# Shaping a minibinder against a bacterial DUF1543 protein

The starting design was a 64-residue minibinder with three helices. It rested helices 1 and 3 against its target, a bacterial DUF1543 domain-containing protein.

Target sequence: MKLFAVMLGGTATGANTELHDTVFAVGETIESTYEQLMGQWFGSLRGVHIDSWLPLEVVDGHRVLLRADAPTPGEPKLWFINLGAYRHGRFGELHEVAFLAAATADQVKTRARAALLVGEHEPHTDDLHEIDDILEVTGAAGLHVHLVPVVGTTQPSAPEPVNGWHPLPEDVISAYALKSGRV

Starting binder: QSLRERLRRLVFMPPSPEAQEEYDELDKEFEEAIEEETDPEIKEYLKKMKEANEEMKKLNKENQ

All structures and binding effects described here are computed predictions, and none should be taken as an experimental result.

On binder helix 1, R4, L7 and R8 gathered around target V118, and R8 formed a salt bridge with target E96. Binder V11 lay against target A114 and A115, F12 reached target A98 and A115, and P14, in the following loop, covered target D60 and G61.

Binder helix 3 ran from E41, beside target T125, to N63, which hydrogen-bonded to target Q107. Between them, Y45, K48 and M49 met the target's L117–P123 stretch, while A52, M56 and L59 followed the target helix from A114 back to Q107.

Each candidate was compared with its parent, the best design up to that point, and its mutations were carried forward only if it became the new parent.

## The aromatic contacts and the edges

The first candidate, F12Y/Y45R/A52Q, was predicted to diminish binding severely. The model could not place it reliably on the target. In the parent, F12 and A52 touched target alanines, while Y45 leaned on target P123 and hydrogen-bonded to the backbone of target L117. All three mutations brought more polar groups to largely nonpolar contacts, a plausible cost, though their separate shares were unknown.

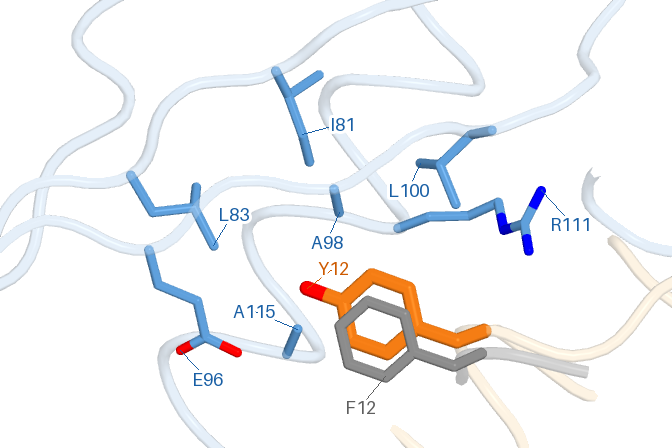
F12Y near target E96, A98, L100 and A115, with the old side chain in gray, the new one in orange and target residues in blue. Dashes in these pictures mark polar contacts in a single prediction; the text goes by what most predictions agree on, which may be fewer bonds.

F12L/E41N/N63Y was predicted to be damaging. L12 gave up the phenylalanine's contacts with target A98 and A115 and only grazed target D60 and R111. N41 scarcely reached target T125, and Y63 exchanged the hydrogen bond to target Q107 for glancing contacts. Binder M49 picked up target L117, but all three mutated sites had loosened. Leucine, although hydrophobic, apparently lacked the reach of the flat ring.

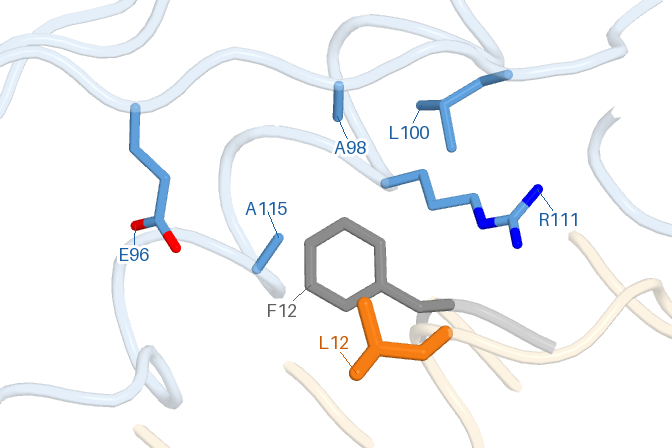
F12L beside target A98, L100, R111 and A115.

Binding was also predicted to diminish with P14G/E41D. No dependable bound arrangement emerged. Glycine removed the proline ring that had covered target D60 and G61, and would be expected to make the binder loop more flexible. Aspartate kept the negative charge at position 41 but shortened the side chain that had reached target T125. Either change could have contributed.

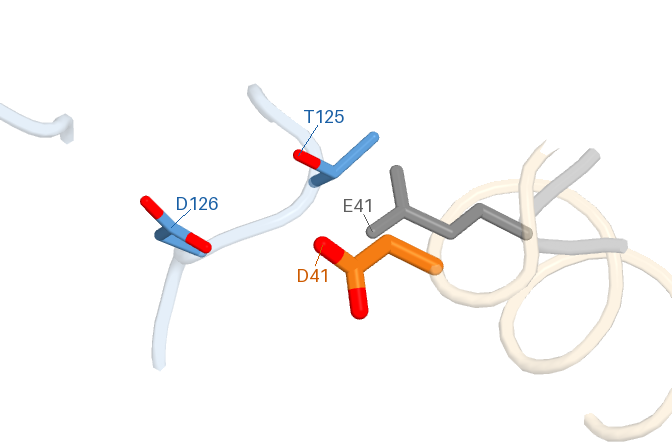
E41D next to target T125 and D126.

## Along the target helix

For L7F/M56L/N63S, the prediction was diminished binding. F7 kept the leucine's contact with target V118 and extended to target A114, while L56 touched target R111 and A114 just as methionine had. S63 no longer held on to target Q107. The missing hydrogen bond or the extra bulk at position 7 may have been responsible; touching more of the target did not guarantee a better design.

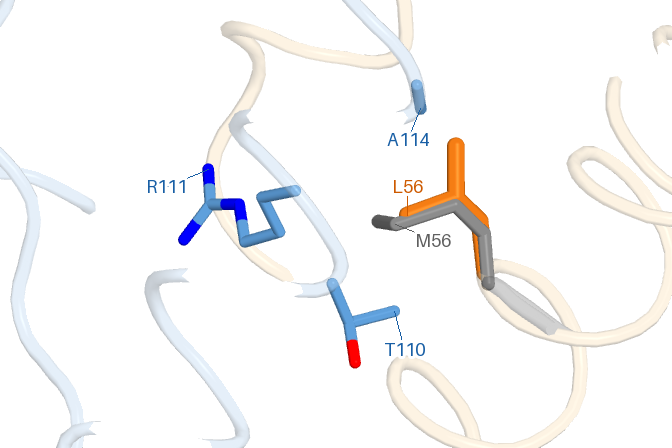
M56L against target T110, R111 and A114.

L7A/A52R/E55Y was predicted to be highly damaging, and its position on the target was left uncertain. Alanine removed most of the side chain that had rested on target V118. Arginine put a long, charged group where A52 had sat against target A114, and tyrosine added bulk where E55 had only brushed target T110 and R113. A gap at one site and crowding at another was a reasonable interpretation.

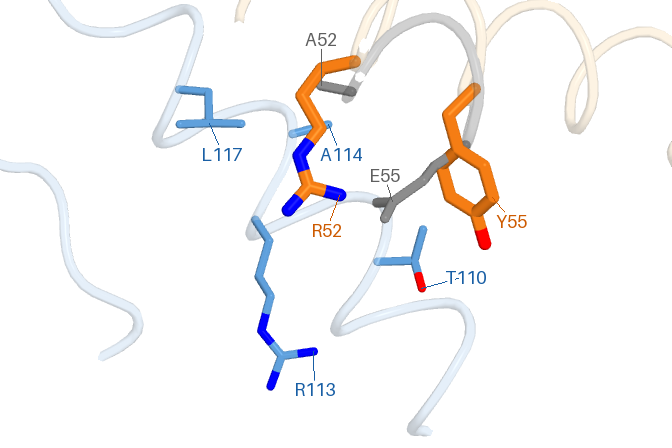
A52R and E55Y facing target T110, R113, A114 and L117.

The next candidate, P14H/L59M, was predicted to diminish binding. H14 still covered target D60 and G61 and added a backbone hydrogen bond with D60. M59 kept the leucine's contacts with target Q107, T110 and R111, and binder R8 gained a contact with target G119. These contacts did not explain the decline. Proline's rigidity and leucine's compact shape may have offered something that the replacements lacked.

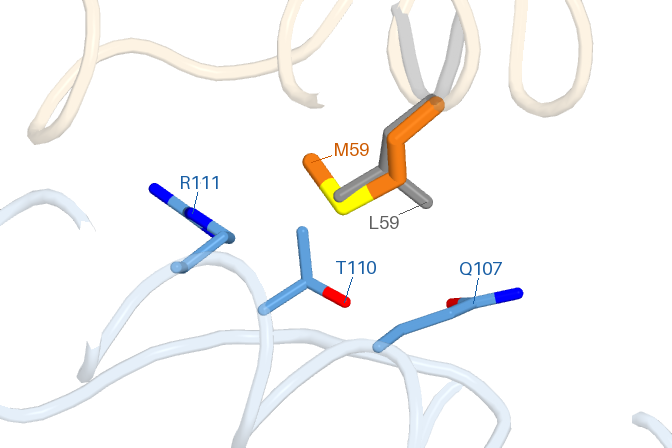
L59M alongside target Q107, T110 and R111.

## Around target L117 and V118

A steep fall in binding was predicted for R4S/P14E/E41Q. The complex was too uncertain for new contacts to be read. In the parent, R4 lay against target V118 and E122 and hydrogen-bonded to the backbone of target G119, a span that serine could hardly cover. Glutamate at position 14 would have brought a negative charge near target D60, inviting repulsion. E41Q, beside target T125, removed a charge with little change in size.

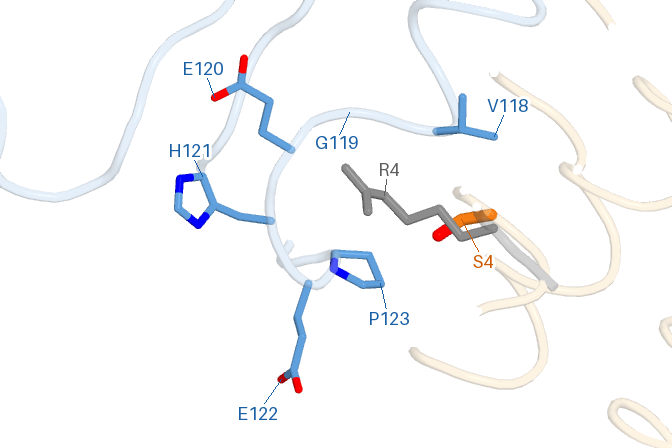
R4S by the target loop from V118 to P123.

F12M/Y45F/A52Y was predicted to be very damaging, with no trustworthy binding geometry. Methionine replaced the ring over target A98 and A115 with a flexible chain. Phenylalanine kept a ring at position 45 but lacked the hydroxyl, the likely donor to the backbone of target L117. Tyrosine at position 52 asked for far more room beside target A114 than alanine had. Broadly hydrophobic replacements were apparently not enough without the matching shapes and polar groups.

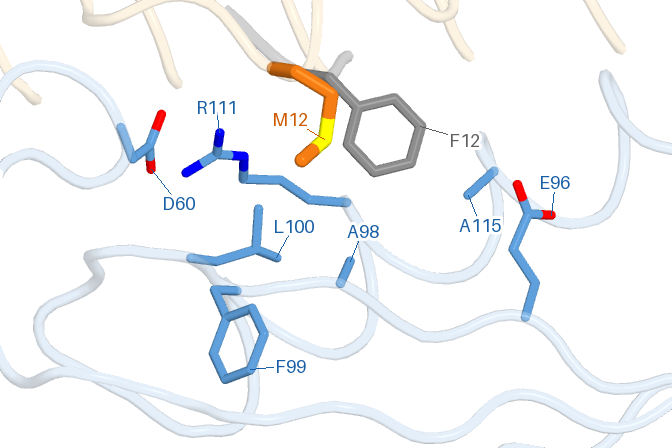
F12M among target D60, E96, A98, L100 and A115.

L7I/Y45M was predicted to diminish binding sharply. The model again failed to settle on a complex. Isoleucine has the same composition as leucine but branches nearer the backbone, which could have altered the fit against target V118. Methionine offered neither a ring for target P123 nor a hydroxyl for the backbone of target L117. Each candidate that had changed Y45 had fared badly, although always with other mutations present.

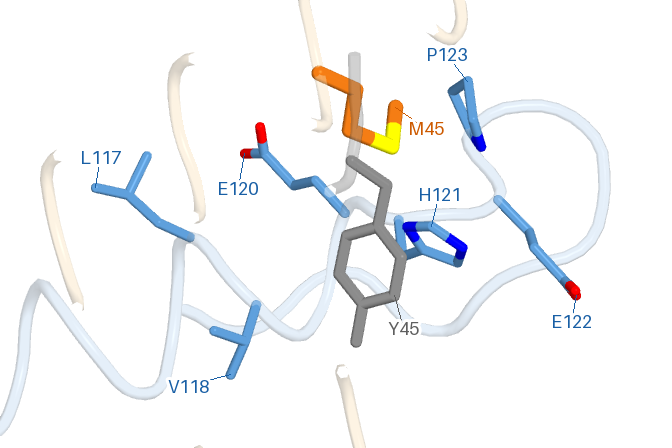
Y45M near target L117, V118, H121 and P123.

## Helix 3 and the rim

I42M/K48E/M56L was predicted to boost binding, and it became the parent. Position 42 stayed clear of the target, E48 rested on target L117 as lysine had, and L56 retained target R111 and A114. The contact changes appeared elsewhere. Binder R8 gained a salt bridge with target E120 and a contact with target G119, M49 reached target L117, and A52 eased away from target A114.

This pattern suggested a small reseating of the binder. Glutamate, like lysine, has methylene groups that can lie against a leucine, which may explain why the contact survived the charge reversal. M56L had also appeared in an earlier, less successful candidate, and none of the three mutations could be credited alone.

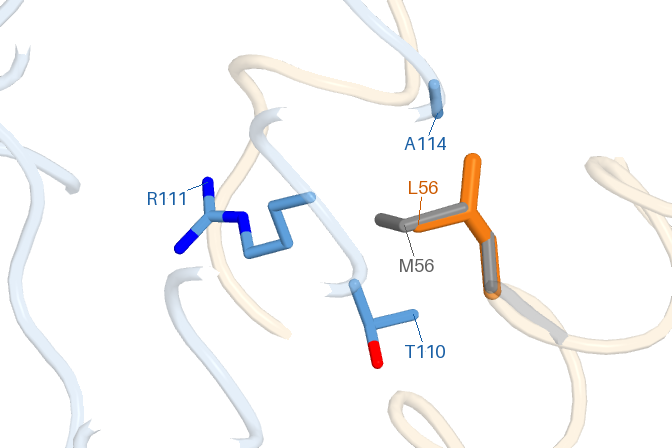
M56L with target T110, R111 and A114 nearby.

On this new parent, P15A/E41K was predicted to be advantageous, and both mutations were carried forward. Neither proline nor alanine at position 15 made a lasting target contact. K41 let go of target T125, and binder R8 lost its contact with target G119, so the contacts did not account for the gain. A positive charge might have suited the neighborhood of target D126 better than the acidic or neutral residues tried before, but the loop mutation could equally have mattered.

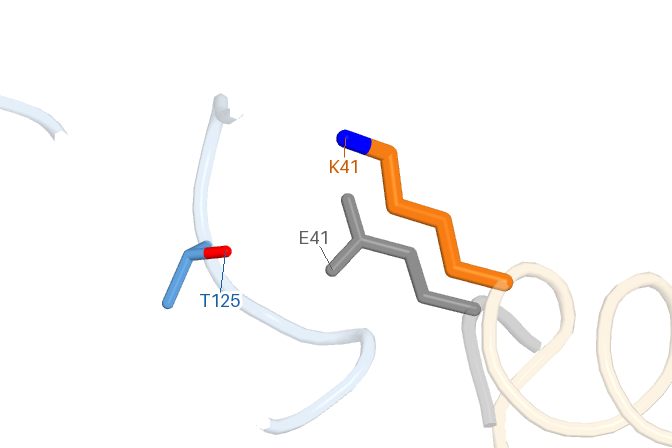
E41K in the vicinity of target T125.

## Helix 1 and the central patch

R4S/R8N/Y45I was predicted to diminish binding greatly. R4 had hydrogen-bonded to the backbone of target V118 and G119, whereas S4 bonded to target E122 instead. N8 still touched target V118 but lost the hydrogen bond to its backbone and the salt bridge with target E96. I45 abandoned target L117 and P123 for H121.

The disturbance spread. Binder M49 moved from target V118 toward H121, V11 lost target A115 while gaining R111, and binder E5 came close to the like-charged target E122. The arginines and tyrosine had probably held the binder in register through their bonds to the target backbone.

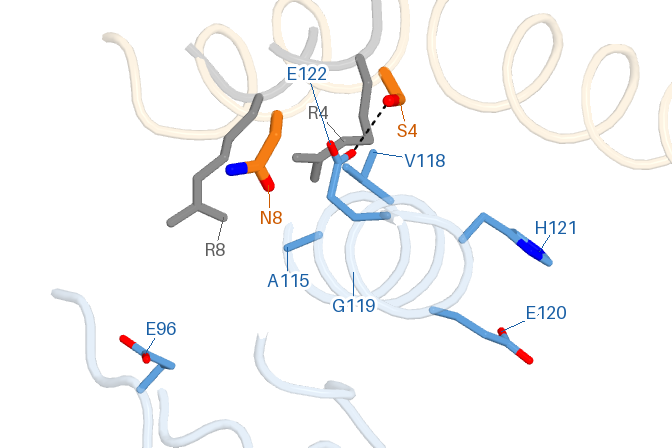
R4S and R8N near target E96, V118, G119, E120 and E122.

With R8H/P14T/L56H, the predicted damage was severe, and no convincing complex was obtained. Histidine is shorter than arginine and mostly neutral, making it a poor substitute in the salt bridge with target E96. Threonine removed the proline ring over target D60 and G61, and H56 put a polar ring where leucine had met target R111 and A114. Any of these could have unsettled the fit.

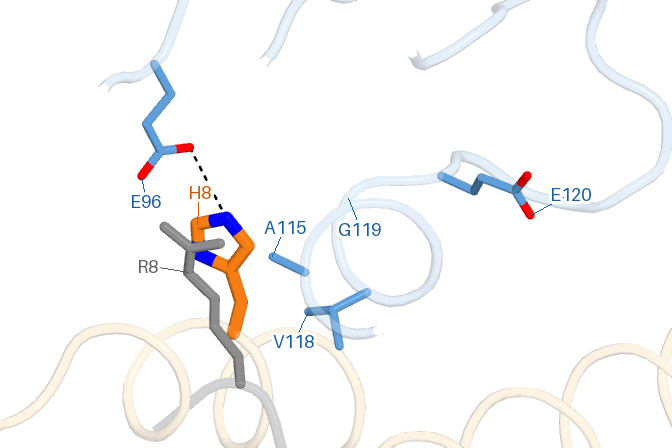
R8H beside target E96, A115, V118 and E120.

R4M/R8E/A52P was likewise predicted to be strongly damaging. Its placement remained unresolved. Methionine could not reproduce the hydrogen bonds of the R4 side chain, and E8 would have faced target E96 and E120 with a matching negative charge. A52 only skimmed target A114 and L117 in this parent, but a proline there was likely to disrupt helix 3 itself.

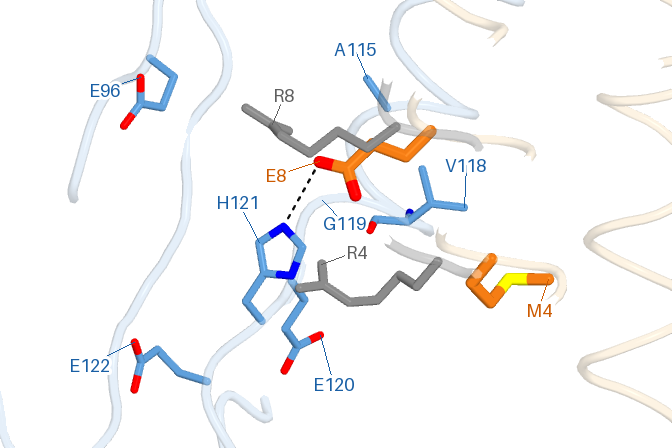
R4M and R8E facing target E96, V118, E120 and E122.

A large loss of binding was predicted for Y45W/E48V/L56W, which the model could not seat with any certainty. Tryptophan enlarged both the side chain at target L117 and P123 and the one at target R111 and A114, and it removed the tyrosine hydroxyl. Valine, which favors helices less than glutamate does, shortened the side chain at position 48, also beside target L117. Crowding and a less stable helix were both plausible causes.

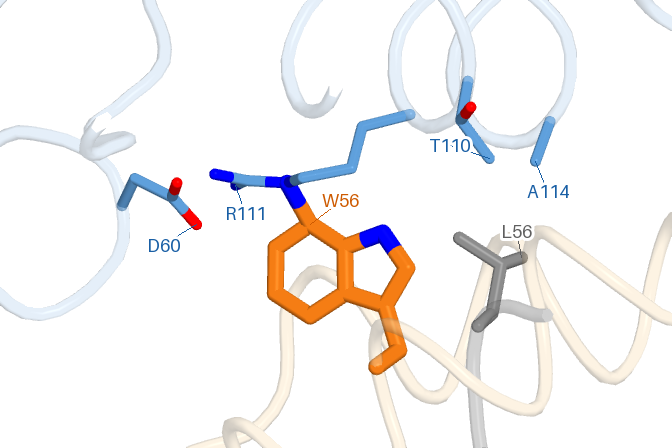
L56W near target D60, T110, R111 and A114.

R8S/V11H/Y45W was predicted to diminish binding drastically and yielded no reliable complex. Serine could not form the salt bridge with target E96, and tryptophan again displaced the tyrosine bonded to the backbone of target L117. V11 had fitted against target A114 and A115, whose methyl groups would offer little to a larger, polar histidine.

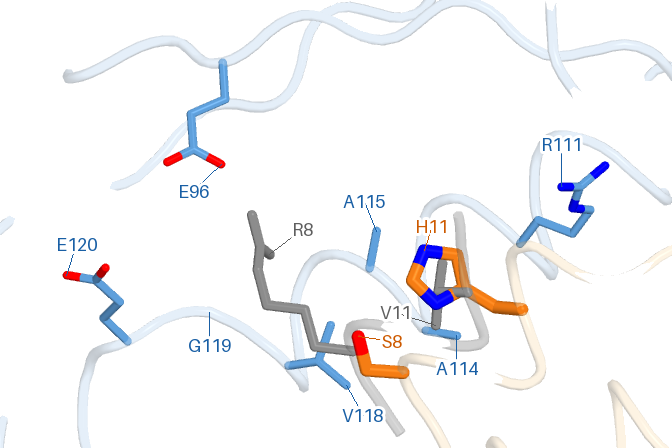
V11H and R8S among target E96, R111, A114, A115 and V118.

V11I/E18Q/A19V was predicted to boost binding and replaced the parent. I11 preserved the backbone hydrogen bond with target R111 and the contacts with target A114 and A115, and now also rested against R111. Binder R8 regained target G119. Positions 18 and 19, on helix 2, remained away from the target. Isoleucine's extra carbon plausibly filled spare room while keeping the site nonpolar, although indirect effects from helix 2 could not be excluded.

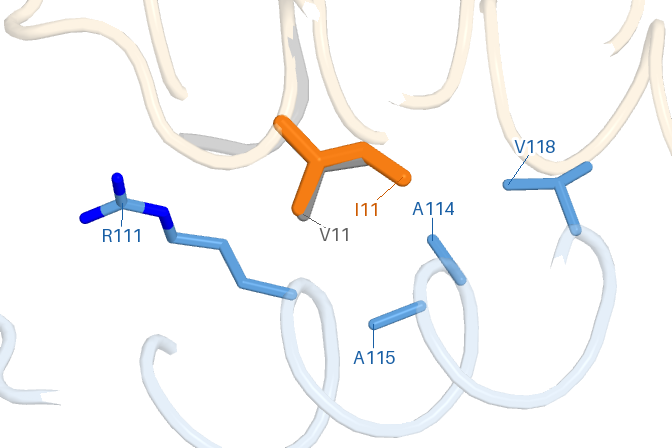
V11I against target R111, A114, A115 and V118.

## The whole interface

That last candidate was the best overall, carrying V11I/P15A/E18Q/A19V/E41K/I42M/K48E/M56L. Its interface was modelled with confidence, and it was predicted to bind far better than the starting design.

Final binder: QSLRERLRRLIFMPASPQVQEEYDELDKEFEEAIEEETDPKMKEYLKEMKEANEELKKLNKENQ

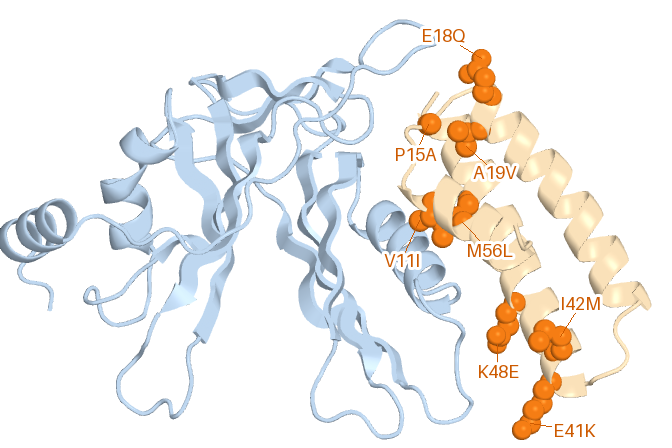
The final complex, with the target in pale blue, the binder in pale orange and the side chains that differ from the start as orange spheres.

Because mutations always came in groups, preferences at single positions remained inferences. The predictions favored a binder that gripped the target's L117–G119 backbone with R4, R8 and Y45, with R8 also pairing with target E96. Around these they favored well-fitted nonpolar side chains: L7 and M49 on target V118, I11 and L56 on target R111 and A114, F12 on target A98 and A115, P14 over target D60 and G61, and L59 along target Q107, T110 and R111.

The rim was more permissive. Glutamate served at binder position 48 against target L117, and the final design needed no steady contact from position 41 or 63. The predictions argued against replacing the two arginines or the tyrosine, putting acidic side chains near target D60 or E96, placing bulky or polar rings at binder positions 11 and 56, or exchanging A52 for a larger residue or proline.